User: The target is a GIY-YIG domain-containing protein, possibly just one domain of it, and the binder is a nanobody.

Target: MAYMYMLRCADGTTYVGSTVDLERRIAQHQAGEGAEYTRRRRPVELIHVEEYARLDDAFRREKQVQNWGRAKRLALARGDHETLASASRKRWT

Starting nanobody: QVQLQESGGGLVQAGGSLRLSCAASGSIVDPYTWGWYRQAPGKQREFVAISVNYFTIYAGSVKGRFTISRDNAKNTVYLQMNSLEPEDTAVYYCNVATVEGIYWGQGTQVTVSA

Folding the sequences together gives this model.
């Protein structure tokens, strides 16, 4: 399984990433061992997760969401997570 | 305005259990994430358990021993801590993340004696 995730940073901005090991990656970000962007903007908080069968799909979703404005990213975090997990399963079959 | 209050901390012998509670007062509108964090003396605050939408994640050091749960009717999140070890000694904080901001509790001390 792979994950697309979104963090809320201390300055109110968002960070979007993907990983195969969510627990480890979140711990890295919070310890300042993640990306430079999040290191400088700690504390960071996980606000959204989407699960995919393959990393390529999670990465594609990451790039899609990175093109969105902050308001649209936060609207996603409020409501659409399960729809995206279902779409990944359909593509897999 | 949201205020969080942790309770249930204390002194316990290794191998014991504690249940922490975190009650929110005020209105929480559409929380994204509830979390438990801890900070031992001289160390950075680290996540312990995070409940985000339908996912739950745990720090590796507590996985299988700790369980986060929620009672939405009471706006309360819990942390069941089993098989406690001296290295679990820390101040434990809860938080909630919303679009408006991230709100933290004041912390509750957990001390695990050998």
């Amino acid at each position: 399984m792979a994950y697309m995730y979104m963090l809320r940073c201390a300055d109110g901005t968002t960070y979007v990433g993907s990983t195969v090991d969510l627990e480890r990656r979140i711990a890295q970000h919070q310890a300042g061992e993640g990306a430079e962007y999040t290191r400088r903007r700690r504390p960071v908080e996980l606000i959204h997760v989407e699960e995919y069968a393959r990393l390529d799909d999670a990465f594609r979703r990451e790039k899609q969401v990175q093109n969105w404005g902050r308001a649209k990213r936060l609207a996603l975090a409020r409501g659409d997570h399960e729809t995206l997990a279902s779409a990944s399963r359909k593509r897999w079959t | 305005q949201v205020q969080l209050q942790e309770s249930g901390g204390g002194l316990v012998q290794a191998g014991g259990s504690l249940r922490l509670s975190c009650a929110a007062s005020g209105s929480i509108v559409d929380p994204y994430t509830w979390g438990w964090y801890r900070q031992a003396p001289g160390k950075q605050r680290e996540f312990v358990a995070i409940s985000v939408n339908y996912f739950t994640i745990y720090a590796g050091s507590v996985k299988g021993r700790f369980t986060i749960s929620r009672d939405n009717a009471k706006n309360t999140v819990y942390l069941q801590m089993n098989s406690l070890e001296p290295e679990d000694t820390a101040v434990y904080y809860c938080n909630v993340a919303t679009v408006e901001g991230i709100y933290w509790g004041q912390g509750t001390q957990v001390t695990v004696s050998a």

Where do they meet?

Expert: The site is a target strand running through Glu45, Leu46, Ile47, His48 and Val49. Beside it are helical patches, one including Leu22, Glu23, Ile26 and Gln30, the other Leu74, Ala77 and Arg78. The nanobody uses its CDR loops and part of its framework. Numbering is sequential along each chain, with no antibody scheme. All structures and binding outcomes here are computed predictions, not measurements.

User: The first round is D30V, in CDR1. Is binding stronger or weaker?

Expert: Stronger, by prediction. The binder's Asp30 only grazes target Arg78, and Val30 has no steady contact at this stage, so the contacts don't explain the gain. The replacement is carried forward.

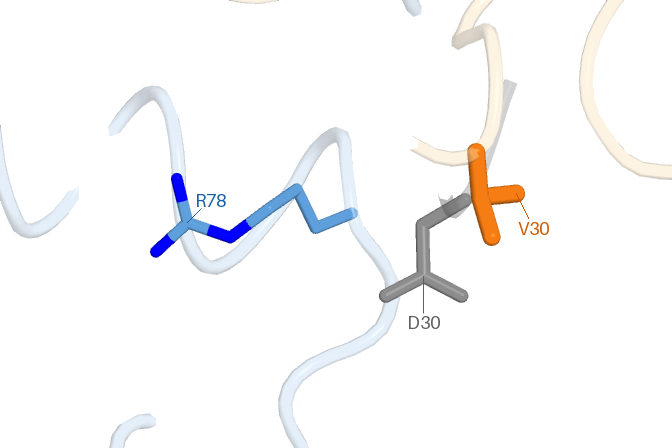
D30V near target Arg78, with the old side chain in gray, the new one in orange and target residues in blue. Each close-up shows one of several predicted models, with close polar atoms joined by dashes; the text follows the consensus of the predictions, so the two can differ.

User: Does adding Y32L+T33S reduce affinity?

Expert: No, it raises the predicted affinity. In CDR1, Leu32 rests against target Ile47, Ala77 and Arg78, as tyrosine does. Ser33 keeps threonine's hydrogen bond to the backbone of target Leu46 but gives up the packing there. The binder's Val99 also gains contact with target Leu74. Smaller side chains may let the loop settle better, though neither replacement can be credited alone. Both are kept.

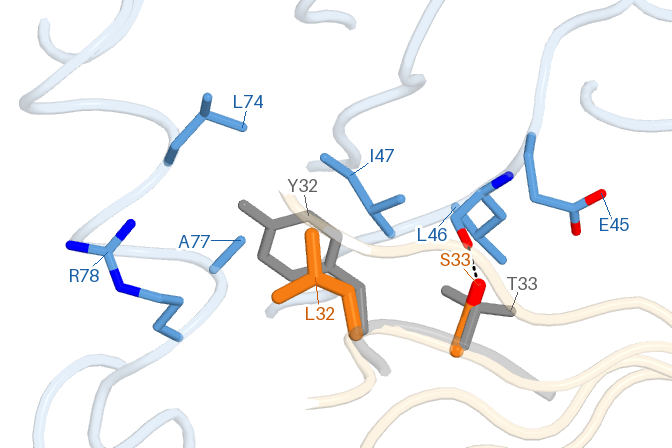
Y32L+T33S with target Leu46, Ile47, Leu74, Ala77 and Arg78.

User: Does L32N+N53L+I57L strengthen or weaken the complex?

Expert: It weakens the modelled complex greatly. Asn32 hydrogen-bonds to the target backbone at Ile47 and Ala77, but puts a polar amide where leucine offers nonpolar packing. In CDR2, Leu53 only brushes the target, Leu57 lacks isoleucine's contacts with target Ile26 and Leu46, and Val52 shifts from target Ile47 and His48 to Val49. Lost packing is a plausible cause, and the set is dropped.

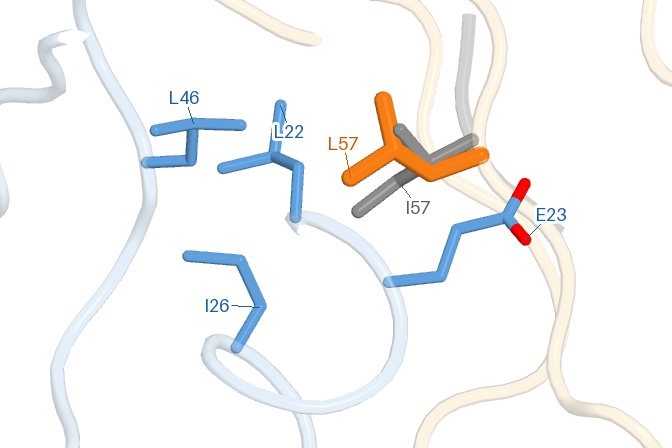
I57L with target Leu22, Glu23, Ile26 and Leu46.

User: Any binding benefit from S33D+T56R+I102Y?

Expert: None, it's a large predicted liability. The variant has no reliable placement on the target, so its contacts are unknown. In the best design so far, Ser33 bonds to the target backbone, Thr56 has no steady partner, and Ile102 in CDR3 lies against target Glu45. Aspartate near that glutamate could be repelled, but this is conjecture.

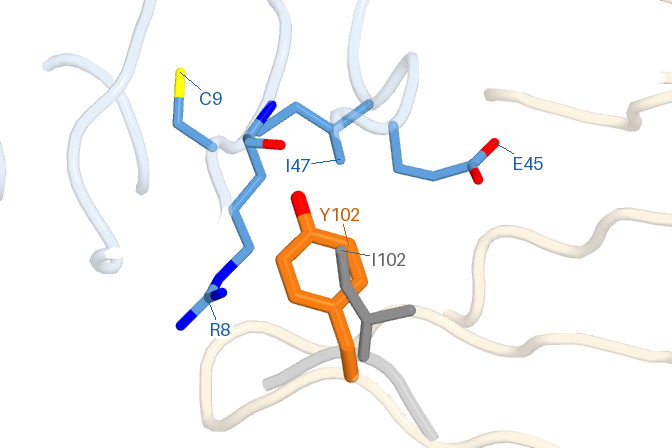
I102Y, with the variant laid onto the earlier design's pose, near target Arg8, Cys9, Glu45 and Ile47.

User: Which word fits binding with S33K alone, stronger or weaker?

Expert: Weaker, and the predicted drop is large. Lys33 forms a salt bridge with target Glu45 and touches Leu46, but serine's backbone hydrogen bond disappears. So does the bond between binder Tyr37 and target Gln30, along with some CDR2 packing. A long side chain probably disturbs the close fit along the strand, whatever its charge offers. Ser33 stays.

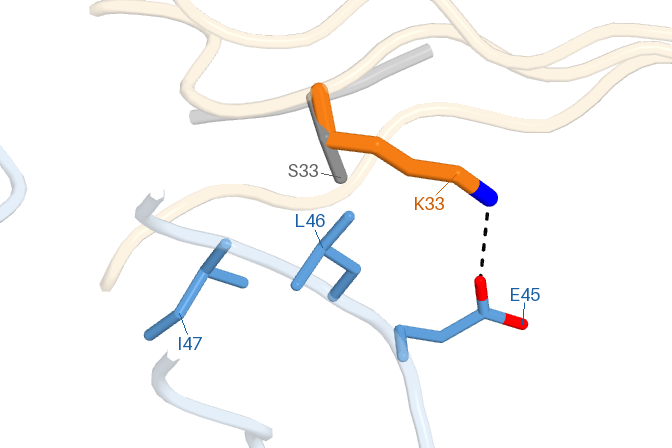
S33K beside target Glu45, Leu46 and Ile47.

User: Does A97V, in CDR3, lower the affinity?

Expert: No, the computed affinity stays about the same. Alanine touches target Glu45, and the larger valine also reaches Arg8 and Ile47. There seems to be room for it, but the added contact brings no clear gain, so Ala97 remains.

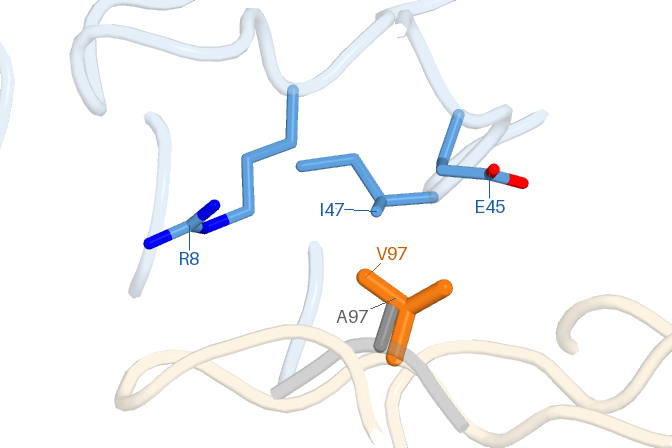
A97V with target Arg8, Glu45 and Ile47.

User: Is the complex strengthened or weakened by I50Y+N53Y+V99E?

Expert: Greatly weakened, in the prediction. In CDR2, Ile50 simply leans on target Leu46, whereas Tyr50 adds hydrogen bonds to target Gln30, Glu45 and the Val44 backbone. Tyr53 reaches target His48, Asp80 and His81, and Glu99 in CDR3 pairs with target Arg78. Binder Phe47, however, loses target Ala27. The bulky rings may shift the nanobody, though the contacts don't clearly explain the loss. The set is discarded.

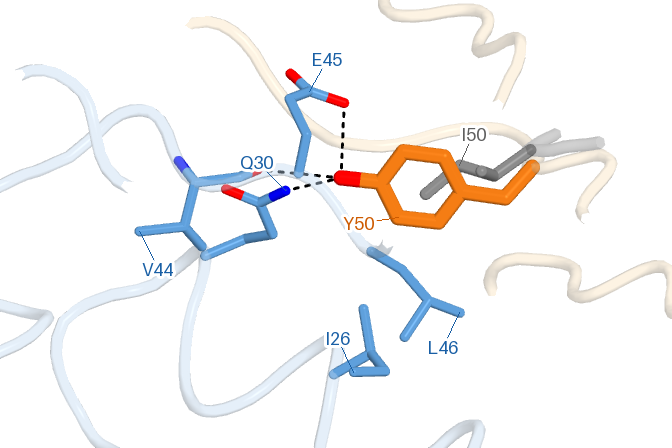
I50Y among target Ile26, Gln30, Val44, Glu45 and Leu46.

User: Does binding gain anything from V52I+G101N?

Expert: No, the pair is a predicted liability. Ile52 keeps valine's contacts with target Leu46, Ile47 and His48 and adds Val49, while Asn101, like glycine, hardly meets target Arg8. Elsewhere, binder Ile50, Ile57 and Ala97 lose their contacts with target Leu46, Ile26 and Glu45 respectively. A local gain seems to cost packing nearby, and neither replacement is kept.

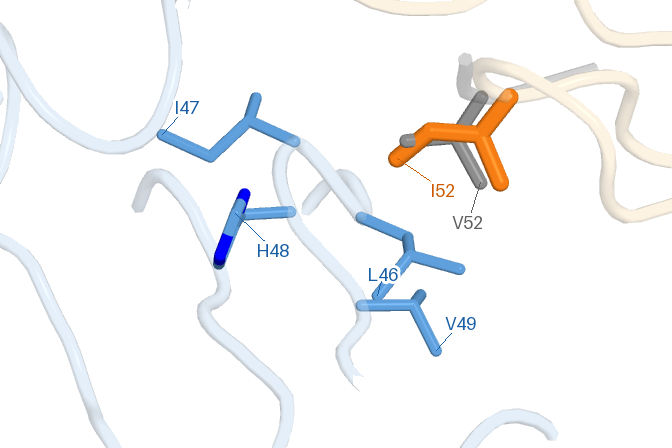
V52I against target Leu46, Ile47, His48 and Val49.

User: The next round is V52L+I57L+V99E. Stronger or weaker?

Expert: Stronger, as modelled. Leu52 trades target Leu46 for Val49 while holding Ile47 and His48. Leu57 also leaves target Leu46 but keeps Leu22, Glu23 and Ile26. Glu99 preserves valine's contacts and adds a salt bridge to target Arg78 and a backbone hydrogen bond with target Arg70, so an acid plausibly suits this arginine-rich patch. Yet I57L and V99E also occur in earlier losing sets, and the credit belongs to the combination. This becomes the best design so far.

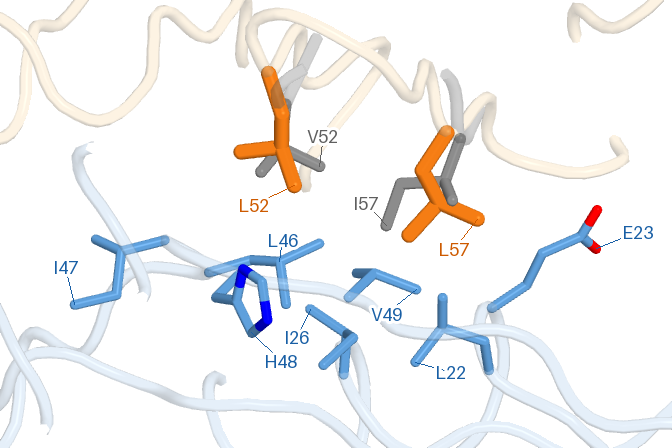
V52L+I57L with target Leu22, Glu23, Ile26 and Leu46 through Val49.

User: Does L32D+N95H reduce affinity for the target?

Expert: Yes, predicted affinity falls sharply. Asp32 makes a salt bridge with target Arg8 but abandons leucine's packing against Ala77 and Arg78. In CDR3, His95 hydrogen-bonds to target Glu45 as asparagine does, yet Glu99 loses target Leu74, Glu100 loses its backbone bond to target Arg8, and Ile102 leaves target Glu45. Either the charge at 32 or the bulk at 95 could be unsettling that loop. Both are dropped.

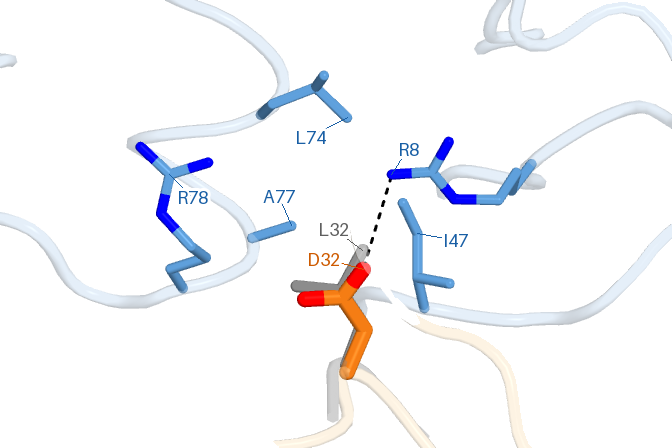
L32D with target Arg8, Ile47, Leu74, Ala77 and Arg78.

User: Does F55M+N95I+I102V tighten or loosen the complex?

Expert: It is predicted to loosen it considerably. Phe55 in CDR2 spans target Tyr3, Leu22, Val49 and Glu51, while methionine reaches only Val49. The side chain of Ile95 cannot hydrogen-bond to target Glu45, and the shorter Val102 loses target Arg8. Each replacement removes something, so the blame can't be assigned to one. None is retained.

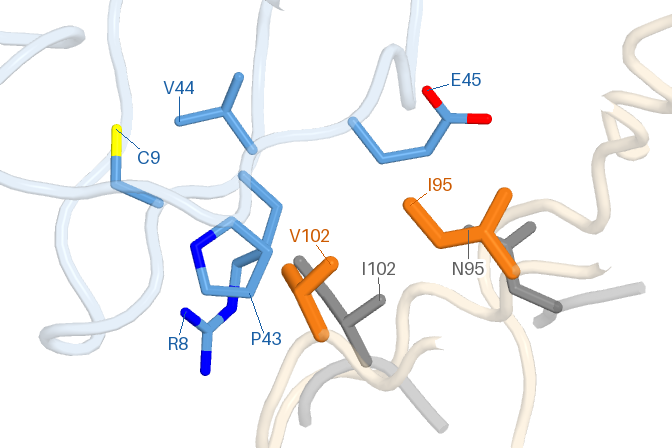
N95I+I102V near target Arg8, Pro43, Val44 and Glu45.

User: Any benefit from L32F+A97L?

Expert: None, computed binding is far worse. Phe32 adds target Leu74 to leucine's contacts, and Leu97 reaches target Ile47 as well as Glu45. But the hydrogen bonds from binder Ser33 to target Leu46 and from binder Tyr37 to target Gln30 both vanish, as with S33K. The added bulk may prop the surfaces apart, and the pair is set aside.

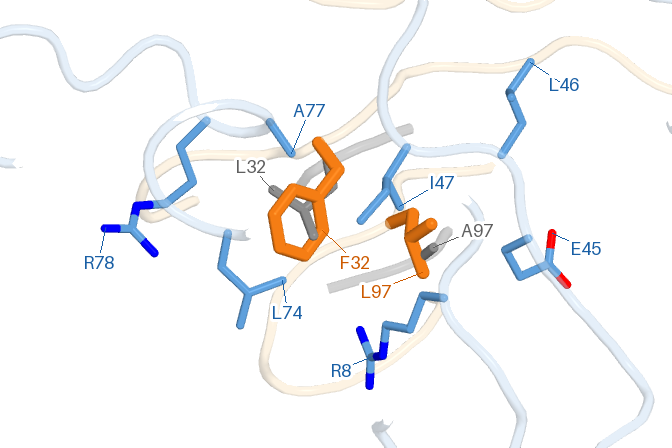
L32F+A97L with target Glu45, Leu46, Ile47, Leu74, Ala77 and Arg78.

User: Pick the word for binding with F55M+G101H+I102L: stronger or weaker?

Expert: Weaker, according to the prediction. Met55 again holds only target Val49, giving up the ring's broad coverage. His101 scarcely reaches target Arg8, much like glycine, and Leu102 exchanges target Arg8 for Pro43 while staying on Glu45. The best design so far is unchanged.

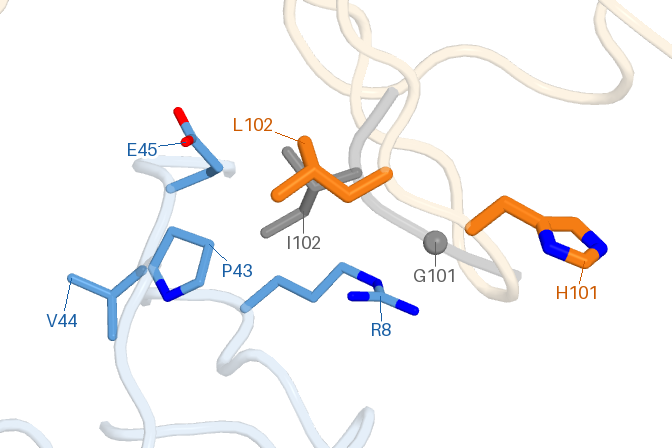
G101H+I102L beside target Arg8, Pro43, Val44 and Glu45.

User: Does I102L by itself reduce affinity?

Expert: No, it leaves the expected affinity about where it is. Leu102 makes the same exchange of target Arg8 for Pro43, apparently an even trade. That points to F55M, G101H or the combination as the previous round's problem, with the lost ring contacts making F55M the likelier suspect. Ile102 stays.

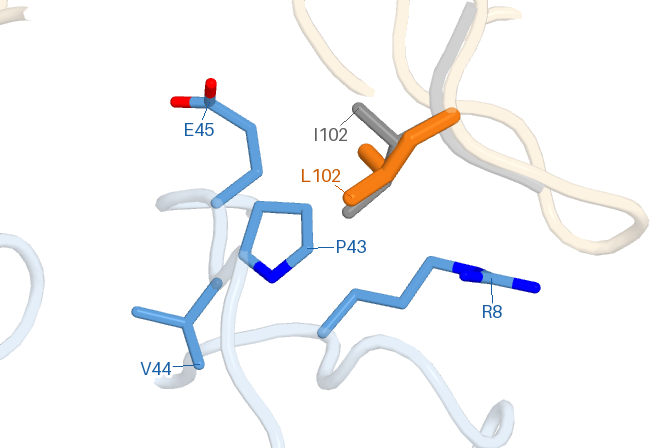
I102L with target Arg8, Pro43, Val44 and Glu45.

User: Does L32W strengthen or weaken the complex?

Expert: It weakens the predicted complex. Trp32 keeps leucine's partners and adds target Arg8 and Leu74, but binder Glu100 loses its backbone hydrogen bond to that arginine. The large ring may interfere with how CDR3 holds it. Leu32 is retained.

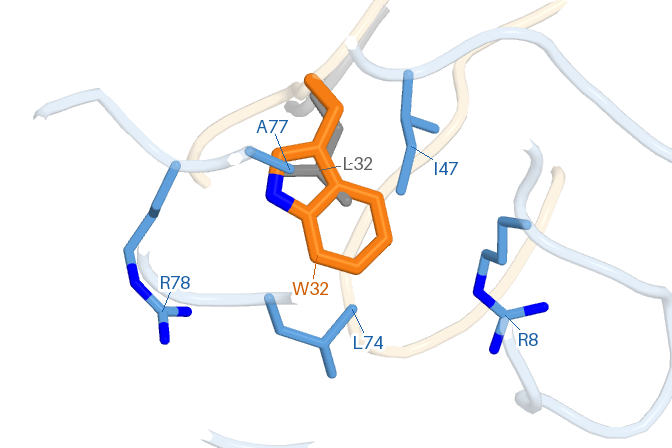
L32W among target Arg8, Ile47, Leu74, Ala77 and Arg78.

User: Is there any binding benefit from Y54L?

Expert: No predicted benefit, and no harm. Neither tyrosine nor leucine at this CDR2 position makes lasting contact with the target, which probably explains the indifference. Tyr54 stays.

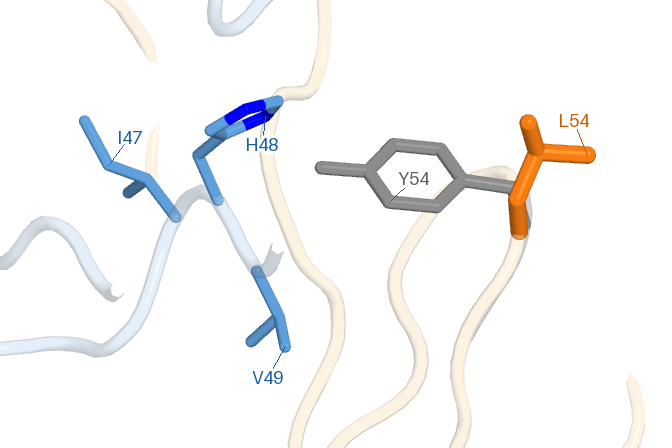
Y54L near target Ile47, His48 and Val49.

User: Which design is best overall?

Expert: The one carrying D30V+Y32L+T33S+V52L+I57L+V99E. Its predicted binding is far better than the starting nanobody's, and its interface is modelled with confidence.

Final nanobody: QVQLQESGGGLVQAGGSLRLSCAASGSIVVPLSWGWYRQAPGKQREFVAISLNYFTLYAGSVKGRFTISRDNAKNTVYLQMNSLEPEDTAVYYCNVATEEGIYWGQGTQVTVSA

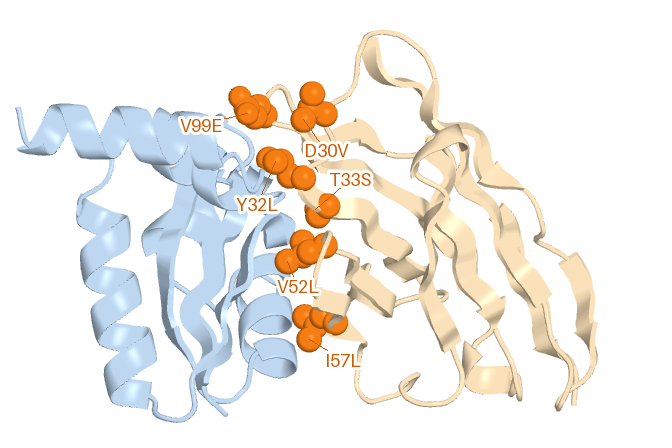
The final complex, with the target in pale blue, the binder in pale orange and side chains that differ from the start as orange spheres.

User: So what does this target want from a binder?

Expert: The predictions favor close nonpolar packing around well-placed hydrogen bonds. In CDR1, that means a medium-sized hydrophobic side chain, Leu32, against target Ile47, Ala77 and Arg78, and a small hydroxyl-bearing one, Ser33, bonding to the backbone of target Leu46. Binder Ile50, Leu52, Phe55 and Leu57, with framework Phe47, cover the strand and neighboring helix, and the ring at 55 appears worth keeping.

The favored design also has polar Tyr37 and Asn95 bonding to target Glu45, basic Lys63 pairing with target Glu23, acidic Glu99 pairing with target Arg78, and the CDR3 backbone holding target Arg8, though none of these is tested in isolation. Binder positions 54, 97 and 102 tolerate the single replacements tried.

The predictions argue against tryptophan at 32 and lysine at 33. Less directly, since the evidence comes from combined replacements, they disfavor polar residues at 32 and added bulk at 50 and 53. Above all, they discourage gaining new contacts at the expense of existing hydrogen bonds and packing.